Tuning a nanobody against a phasin family protein

The target is a phasin family protein from Actinomycetes, or possibly one domain of it: MADAKTTAQNVTADLEATAGRIRELNEKLITAAKQNGNVSLDVYEKTLTDMLSFSQQAADSTQNEVISAITKAHSDYITSITKVFTGAARDALK

The starting binder is a nanobody of 117 residues: EVQLVESGGGLVQPGGSLRLSCVGSGRFFYDYPTGWYRQAPGQEPEFLARITLLGNTDYADSVKGRFTISRDLAKSTVYLQMDYLKPEDTAVYYCNAYNSYTGDEAWGQGTQVTVSS

Predicted structure:
Amino acid sequence: MADAKTTAQNVTADLEATAGRIRELNEKLITAAKQNGNVSLDVYEKTLTDMLSFSQQAADSTQNEVISAITKAHSDYITSITKVFTGAARDALK
Amino acid sequence: EVQLVESGGGLVQPGGSLRLSCVGSGRFFYDYPTGWYRQAPGQEPEFLARITLLGNTDYADSVKGRFTISRDLAKSTVYLQMDYLKPEDTAVYYCNAYNSYTGDEAWGQGTQVTVSS
């Protein structure tokens, strides 16, 4: 019969190695989740800036300086608030 | 096709400063978040800094407080200001742009930074 002390030491070493592999996998999964969040915020910012650019082009096409100026003021306000929001969201993902 | 060109590298003494430039074509940086990476011989590439479409910035802990990313959209240029340089900052520095919607990625050819007495 194999030495019980040697068998117990081998099982303990295997469990410790397995725990180490699980920790590494968990860290990789958390990192991937954070990266997905940053990608989603990038897509959100791109979508917003495209929509605001389109709205500005539509306003400019009226050739009415007042409409163009009001549109720009709204776009700047929305951009400023969104920058604060997405900045805070990215900090939370760190 | 997206083309990025880095410049501003060179030899500098410890404690010195350099400003790197990354020039892109046209209105490129209006559409792509942009960042800087570096790689020293025999080491894995290291993330340094990133600027988002709305202008938020993020830094690796190793360079936070010493490096500053900025941009001038009118000149289609992204900058990396590097202060208090150390010998361990010696590497080839690359700018990178990533389009999250398409997955497209562009890299420059790199600029060498050497910090030595």

Residues are numbered sequentially along each chain, not by an antibody scheme. The site covers two helical stretches of the target, V39 to D50 and T79 to R90, plus K94 in a loop. At the start, the binder's CDR2 reaches across both stretches, while its D31 and D58 form salt bridges with the target's K46 and K94. All structures and binding effects here are model predictions, and experiments might show something different.

The first round makes the replacement Y101W in CDR3, and the predicted verdict is an improved binder. The tyrosine has no stable contact with the target, whereas the tryptophan lies against the target's D42, V43 and K46. Its larger ring probably reaches the valine and the carbon portions of the charged side chains. The binder's T52, L53 and L54 also gain hydrogen bonds to the target's E45. This design becomes the current lead.

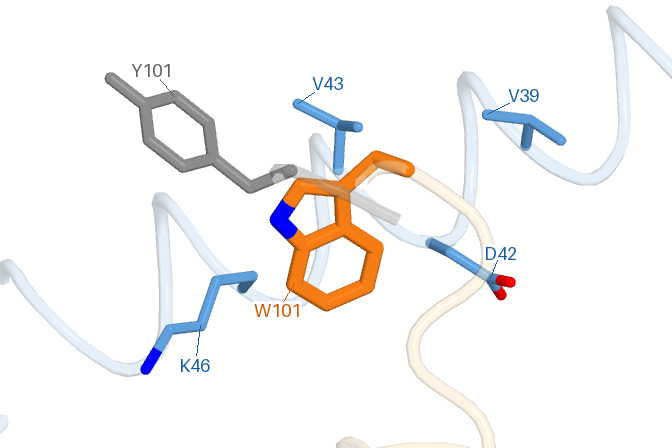
Y101W beside the target's V39, D42, V43 and K46, with the old side chain in gray, the new one in orange and target residues in blue. Throughout, dashed lines are the polar contacts of just the one model drawn; the text goes by what most predictions agree on, which may be fewer bonds.

Next come N56Y in CDR2 and S100Y in CDR3. With both, the binder is predicted to bind much less tightly. Y56 trades hydrogen bonds to the target's T86 and the backbone of K83 and G87 for contacts with G87, R90 and D91. Y100 gives up a hydrogen bond to the target's D42 and rests on D42, V43 and K46. The CDR2 bonds to E45 also vanish. Added bulk seems a poor exchange for these polar contacts, though neither replacement can be blamed individually.

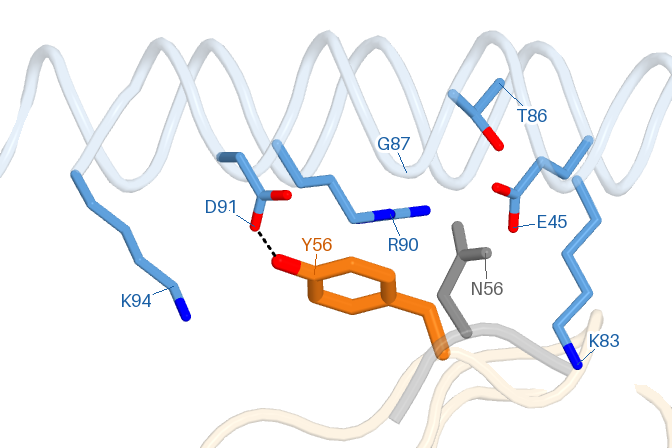
N56Y with the target's K83, T86, G87, R90 and D91.

After T52Y in CDR2, the binder is expected to gain affinity over the current lead. Threonine hydrogen bonds to the target's E45 and touches R90, while tyrosine keeps only the R90 contact. The binder's R50 loses its salt bridge to the target's D42, but also its unfavorable closeness to R90. An aromatic ring is a good partner for arginine's flat, charged end, which may explain the gain. Y52 is carried forward.

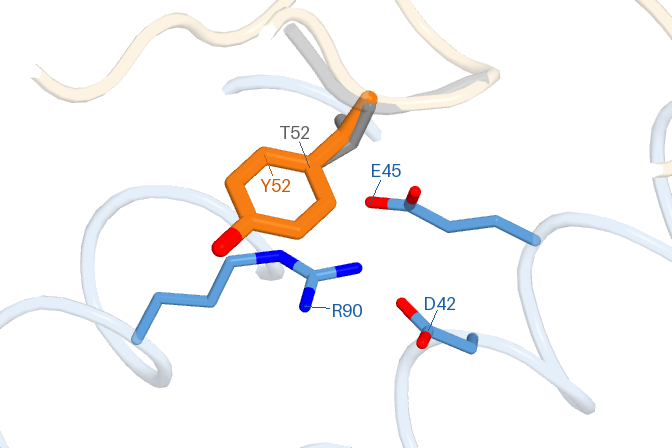
T52Y among the target's D42, E45 and R90.

Pairing R27F in CDR1 with Y52E proves strongly detrimental in the prediction. Position 27 goes from grazing the target's S53 to making no lasting contact. E52 forms a salt bridge with the target's R90 but also sits near D42 and E45. Repulsion from those acids could outweigh the bridge, although R27F may contribute too.

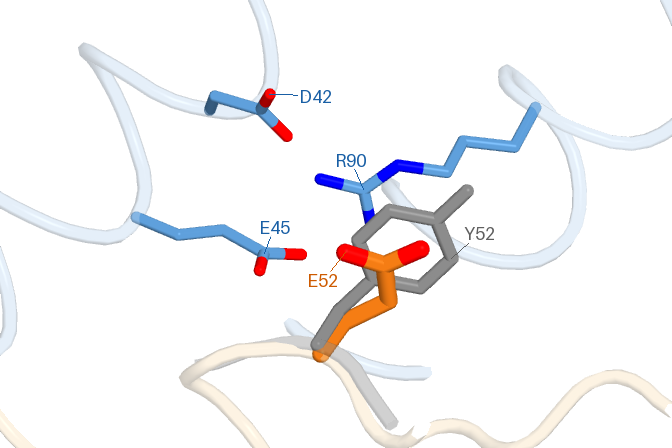
Y52E with the target's D42, E45 and R90.

The next round combines L54I in CDR2 with N99R in CDR3, and the prediction is a better binder. Leucine touches the target's E45, L48, T82 and K83. Isoleucine exchanges L48 for T79, and its backbone hydrogen bonds to E45. Position 99 has no persistent target contact before or after. A better fit of the branched side chain between the helices is plausible, but the two effects are not separated. Both replacements join the current lead.

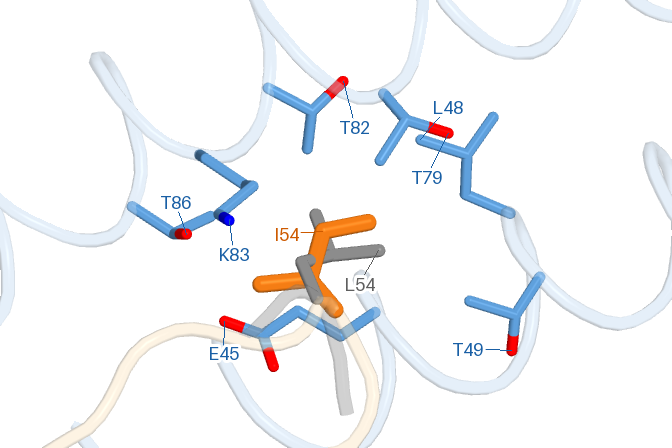
L54I near the target's E45, L48, T79, T82 and K83.

With I54M, the binder is modelled as holding the target less tightly. Methionine still touches the target's E45, T79 and T82 and adds L48 and T49, but it loses K83 and the backbone hydrogen bond to E45. Shape seems to matter more than reach here, and a long, flexible chain may hold the loop less firmly. I54 stays.

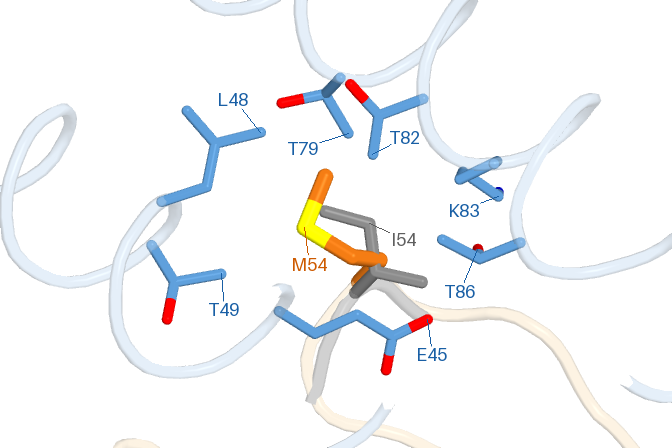
I54M with the target's E45, L48, T49, T79, T82 and K83.

After D31Q in CDR1 together with N56Y, predicted affinity falls far below that of the current lead. Q31 escapes the like charge of the target's D50, but the salt bridge with K46 dwindles to a faint contact. Y56 again leaves the target's K83 and T86 for G87, R90 and D91, and the binder's I54 loses its bond to E45. Tyrosine at 56 has now appeared in two large losses, though never alone.

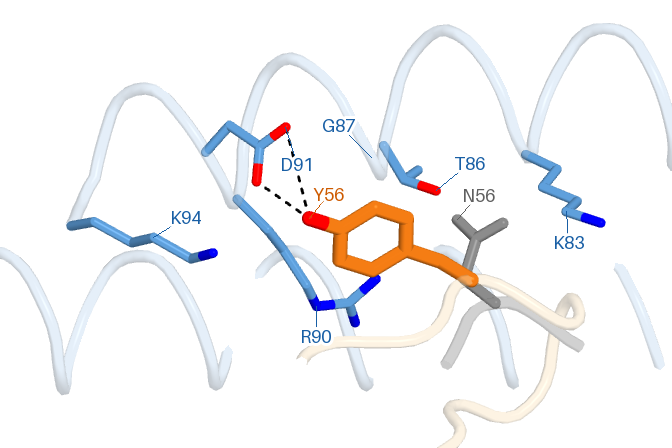
N56Y alongside the target's K83, T86, G87, R90 and D91.

The reversion Y52T is computed to be detrimental. Threonine recovers its hydrogen bond to the target's E45 and still touches R90, yet the current lead remains ahead. This agrees with the earlier round and suggests that a broad ring against R90 is worth more than that bond.

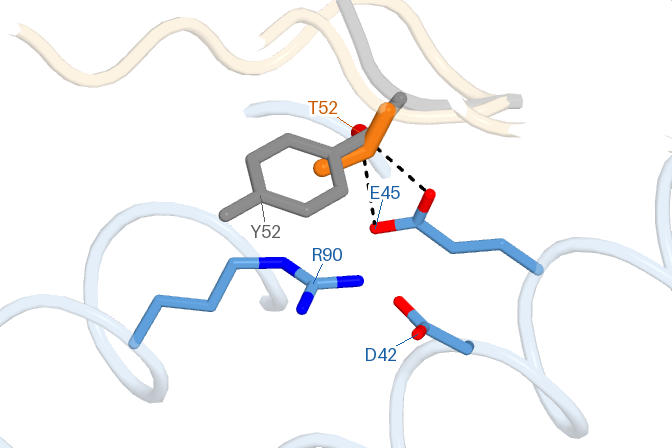
Y52T next to the target's D42, E45 and R90.

For S100D, the predicted verdict is a badly impaired binder. Serine hydrogen bonds to the target's D42. Aspartate bonds to the target's S40 instead and presses its negative charge close to D42, so a favorable pairing probably turns repulsive. The binder's N56 also loses its bond to the target's T86.

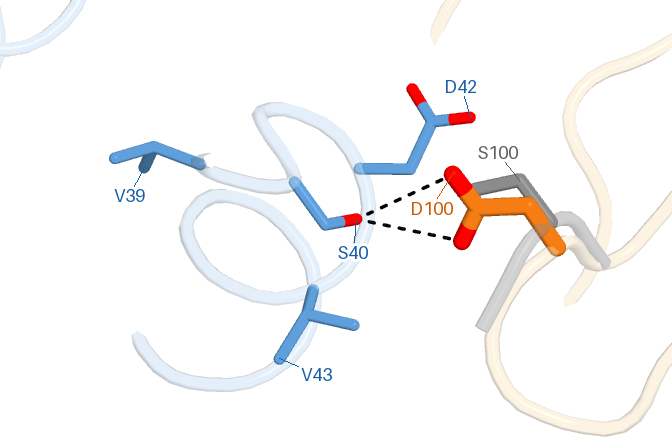
S100D with the target's V39, S40, D42 and V43.

With Y30F in CDR1, the binder is predicted to bind about as tightly as before. Tyrosine only brushes the target's K46, while phenylalanine's backbone forms a hydrogen bond to it. The hydroxyl seems dispensable, and the new bond brings no clear benefit. The current lead keeps Y30.

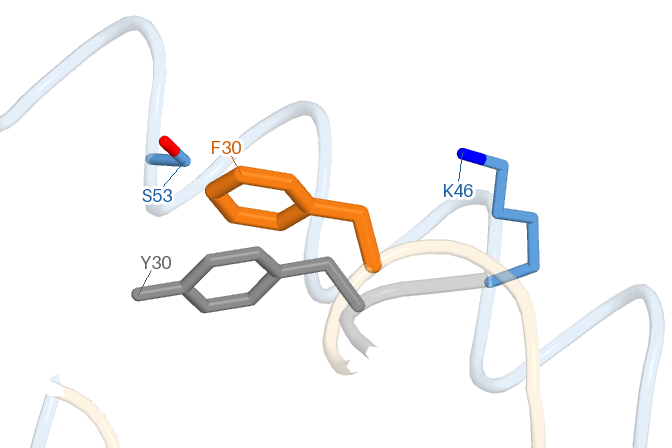
Y30F near the target's K46 and S53.

After N56D, the binder is expected to lose affinity. Aspartate still lies against the target's K83, but the hydrogen bonds to the K83 backbone and T86 are gone. The two side chains are nearly the same size, so the likely cause is the loss of asparagine's amide, which can donate hydrogen bonds where a carboxylate cannot.

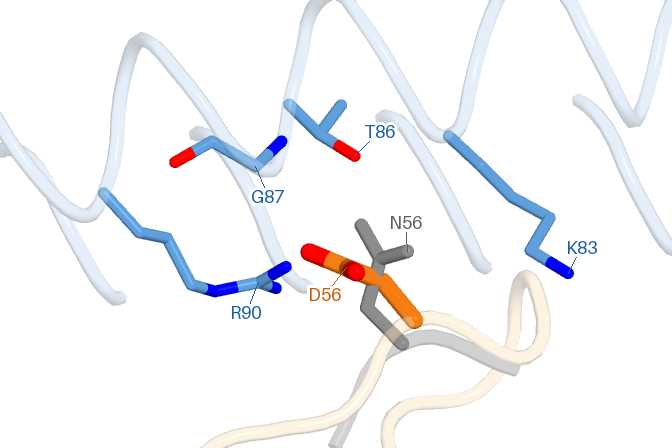
N56D with the target's K83, T86, G87 and R90.

The CDR2 replacement L53H comes out as strongly detrimental to predicted binding. Leucine rests on the target's K46. Histidine touches both K46 and E45, but the binder's neighboring I54 loses its backbone bond to E45. A rigid, polar ring may suit lysine's carbon chain less well and nudge the loop out of place.

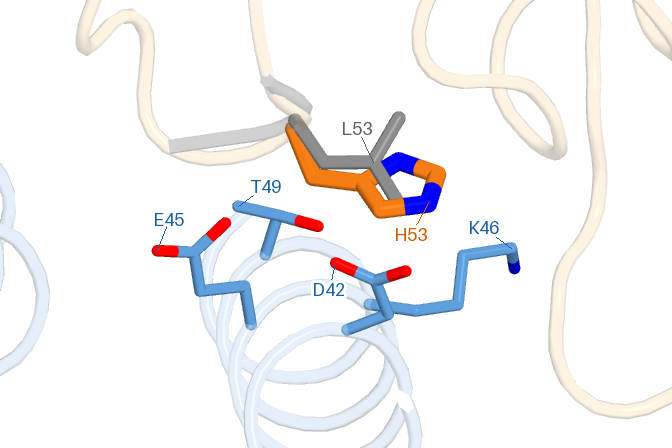
L53H among the target's D42, E45, K46 and T49.

Y52G and W101F come next, together, and the prediction is a far poorer binder. The replacements remove the ring on the target's R90 and shrink the one on D42, V43 and K46. No reliable binding arrangement emerges, so the new contacts cannot be described or the loss divided between the two.

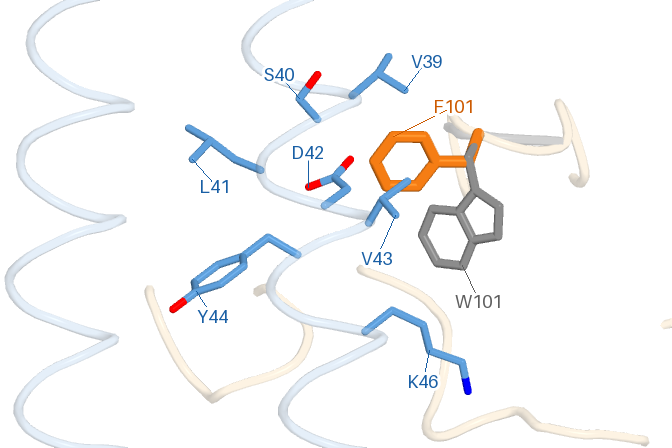
W101F laid onto the current lead's pose, near the target's V39, D42, V43 and K46.

With Y52G alone, the binder is predicted to bind much more weakly. Glycine leaves nothing to lie against the target's R90. The binder's I54 also loses its hold on T79 and its bond to E45, and N56 loses its bond to the K83 backbone, suggesting that position 52 helps steady CDR2. Since this replacement suffices for a large loss, the previous round says little about W101F.

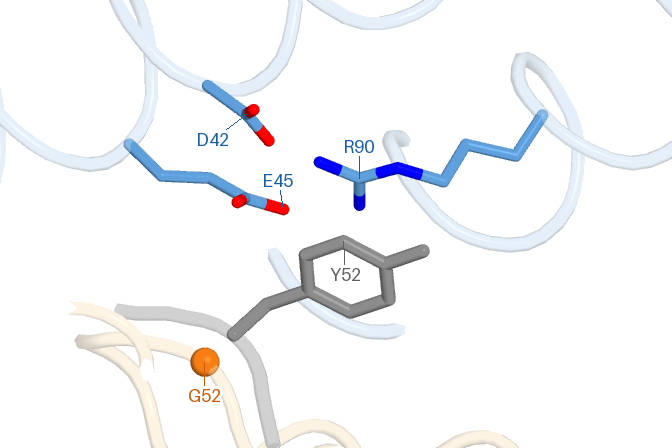
Y52G with the target's D42, E45 and R90.

After L53H combined with D58G, also in CDR2, the binder shows a large drop in computed affinity. Histidine again touches the target's E45 and K46 while I54 loses its backbone bond, and glycine abolishes the salt bridge with the target's K94. L53H causes a large predicted loss by itself, so the value of that bridge remains unclear.

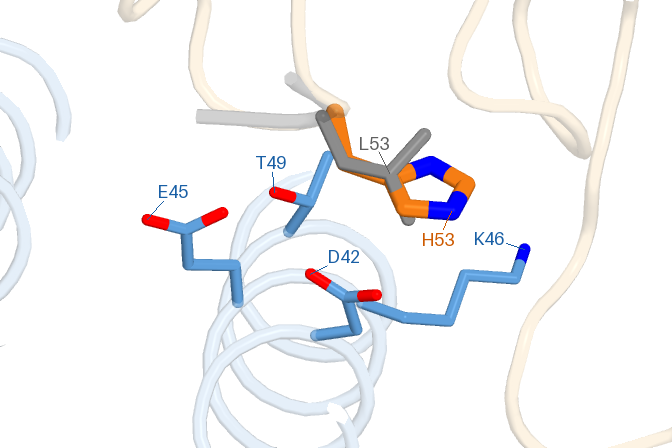
L53H beside the target's D42, E45, K46 and T49.

S100V is modelled as strongly detrimental. Valine nestles against the target's V39 and D42 but cannot make serine's hydrogen bond to D42. The aspartate and tyrosine variants lose that same bond, so a small hydroxyl facing this acid seems more useful than extra packing.

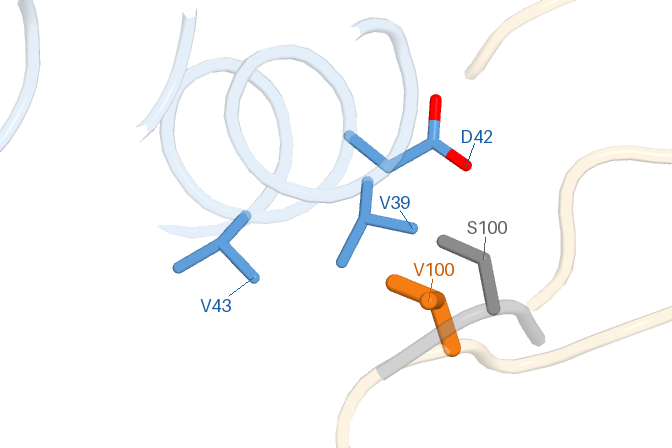
S100V with the target's V39, D42 and V43.

The best design overall carries T52Y, L54I, N99R and Y101W. It is predicted to bind far better than the starting nanobody, and its interface is modelled with confidence.

Its sequence is: EVQLVESGGGLVQPGGSLRLSCVGSGRFFYDYPTGWYRQAPGQEPEFLARIYLIGNTDYADSVKGRFTISRDLAKSTVYLQMDYLKPEDTAVYYCNAYRSWTGDEAWGQGTQVTVSS

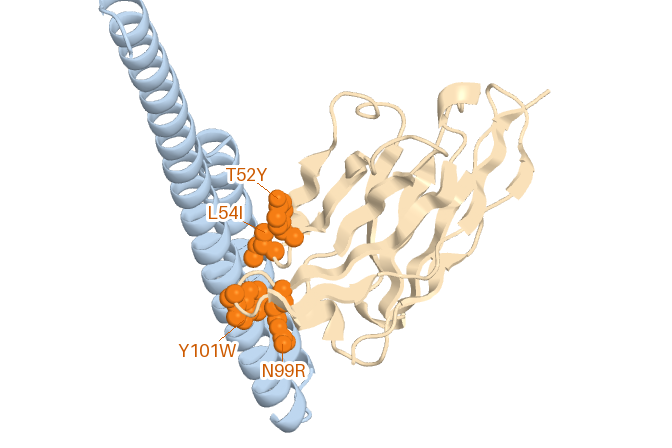
The final complex, with the target in pale blue, the binder in pale orange and the side chains that differ from the start as orange spheres.

For this target, the predictions favor large aromatic rings at two binder positions: tryptophan at 101 over the target's D42, V43 and K46, and tyrosine at 52 against R90. They favor compact hydrophobic residues in CDR2, with leucine at 53 on the target's K46 and isoleucine at 54 among E45, T79, T82 and K83, its backbone bonded to E45. Small, neutral hydrogen bond donors do best at the other key positions: serine at 100 for the target's D42, and asparagine at 56 for T86 and the K83 backbone. The binder's D31 and D58 keep their salt bridges to K46 and K94, though neither is tested alone.

The predictions argue against acidic side chains near the target's D42 and E45, a small residue at binder position 52, histidine at 53, methionine at 54, and anything at 56 or 100 that gives up the existing hydrogen bonds, even when it touches more of the target.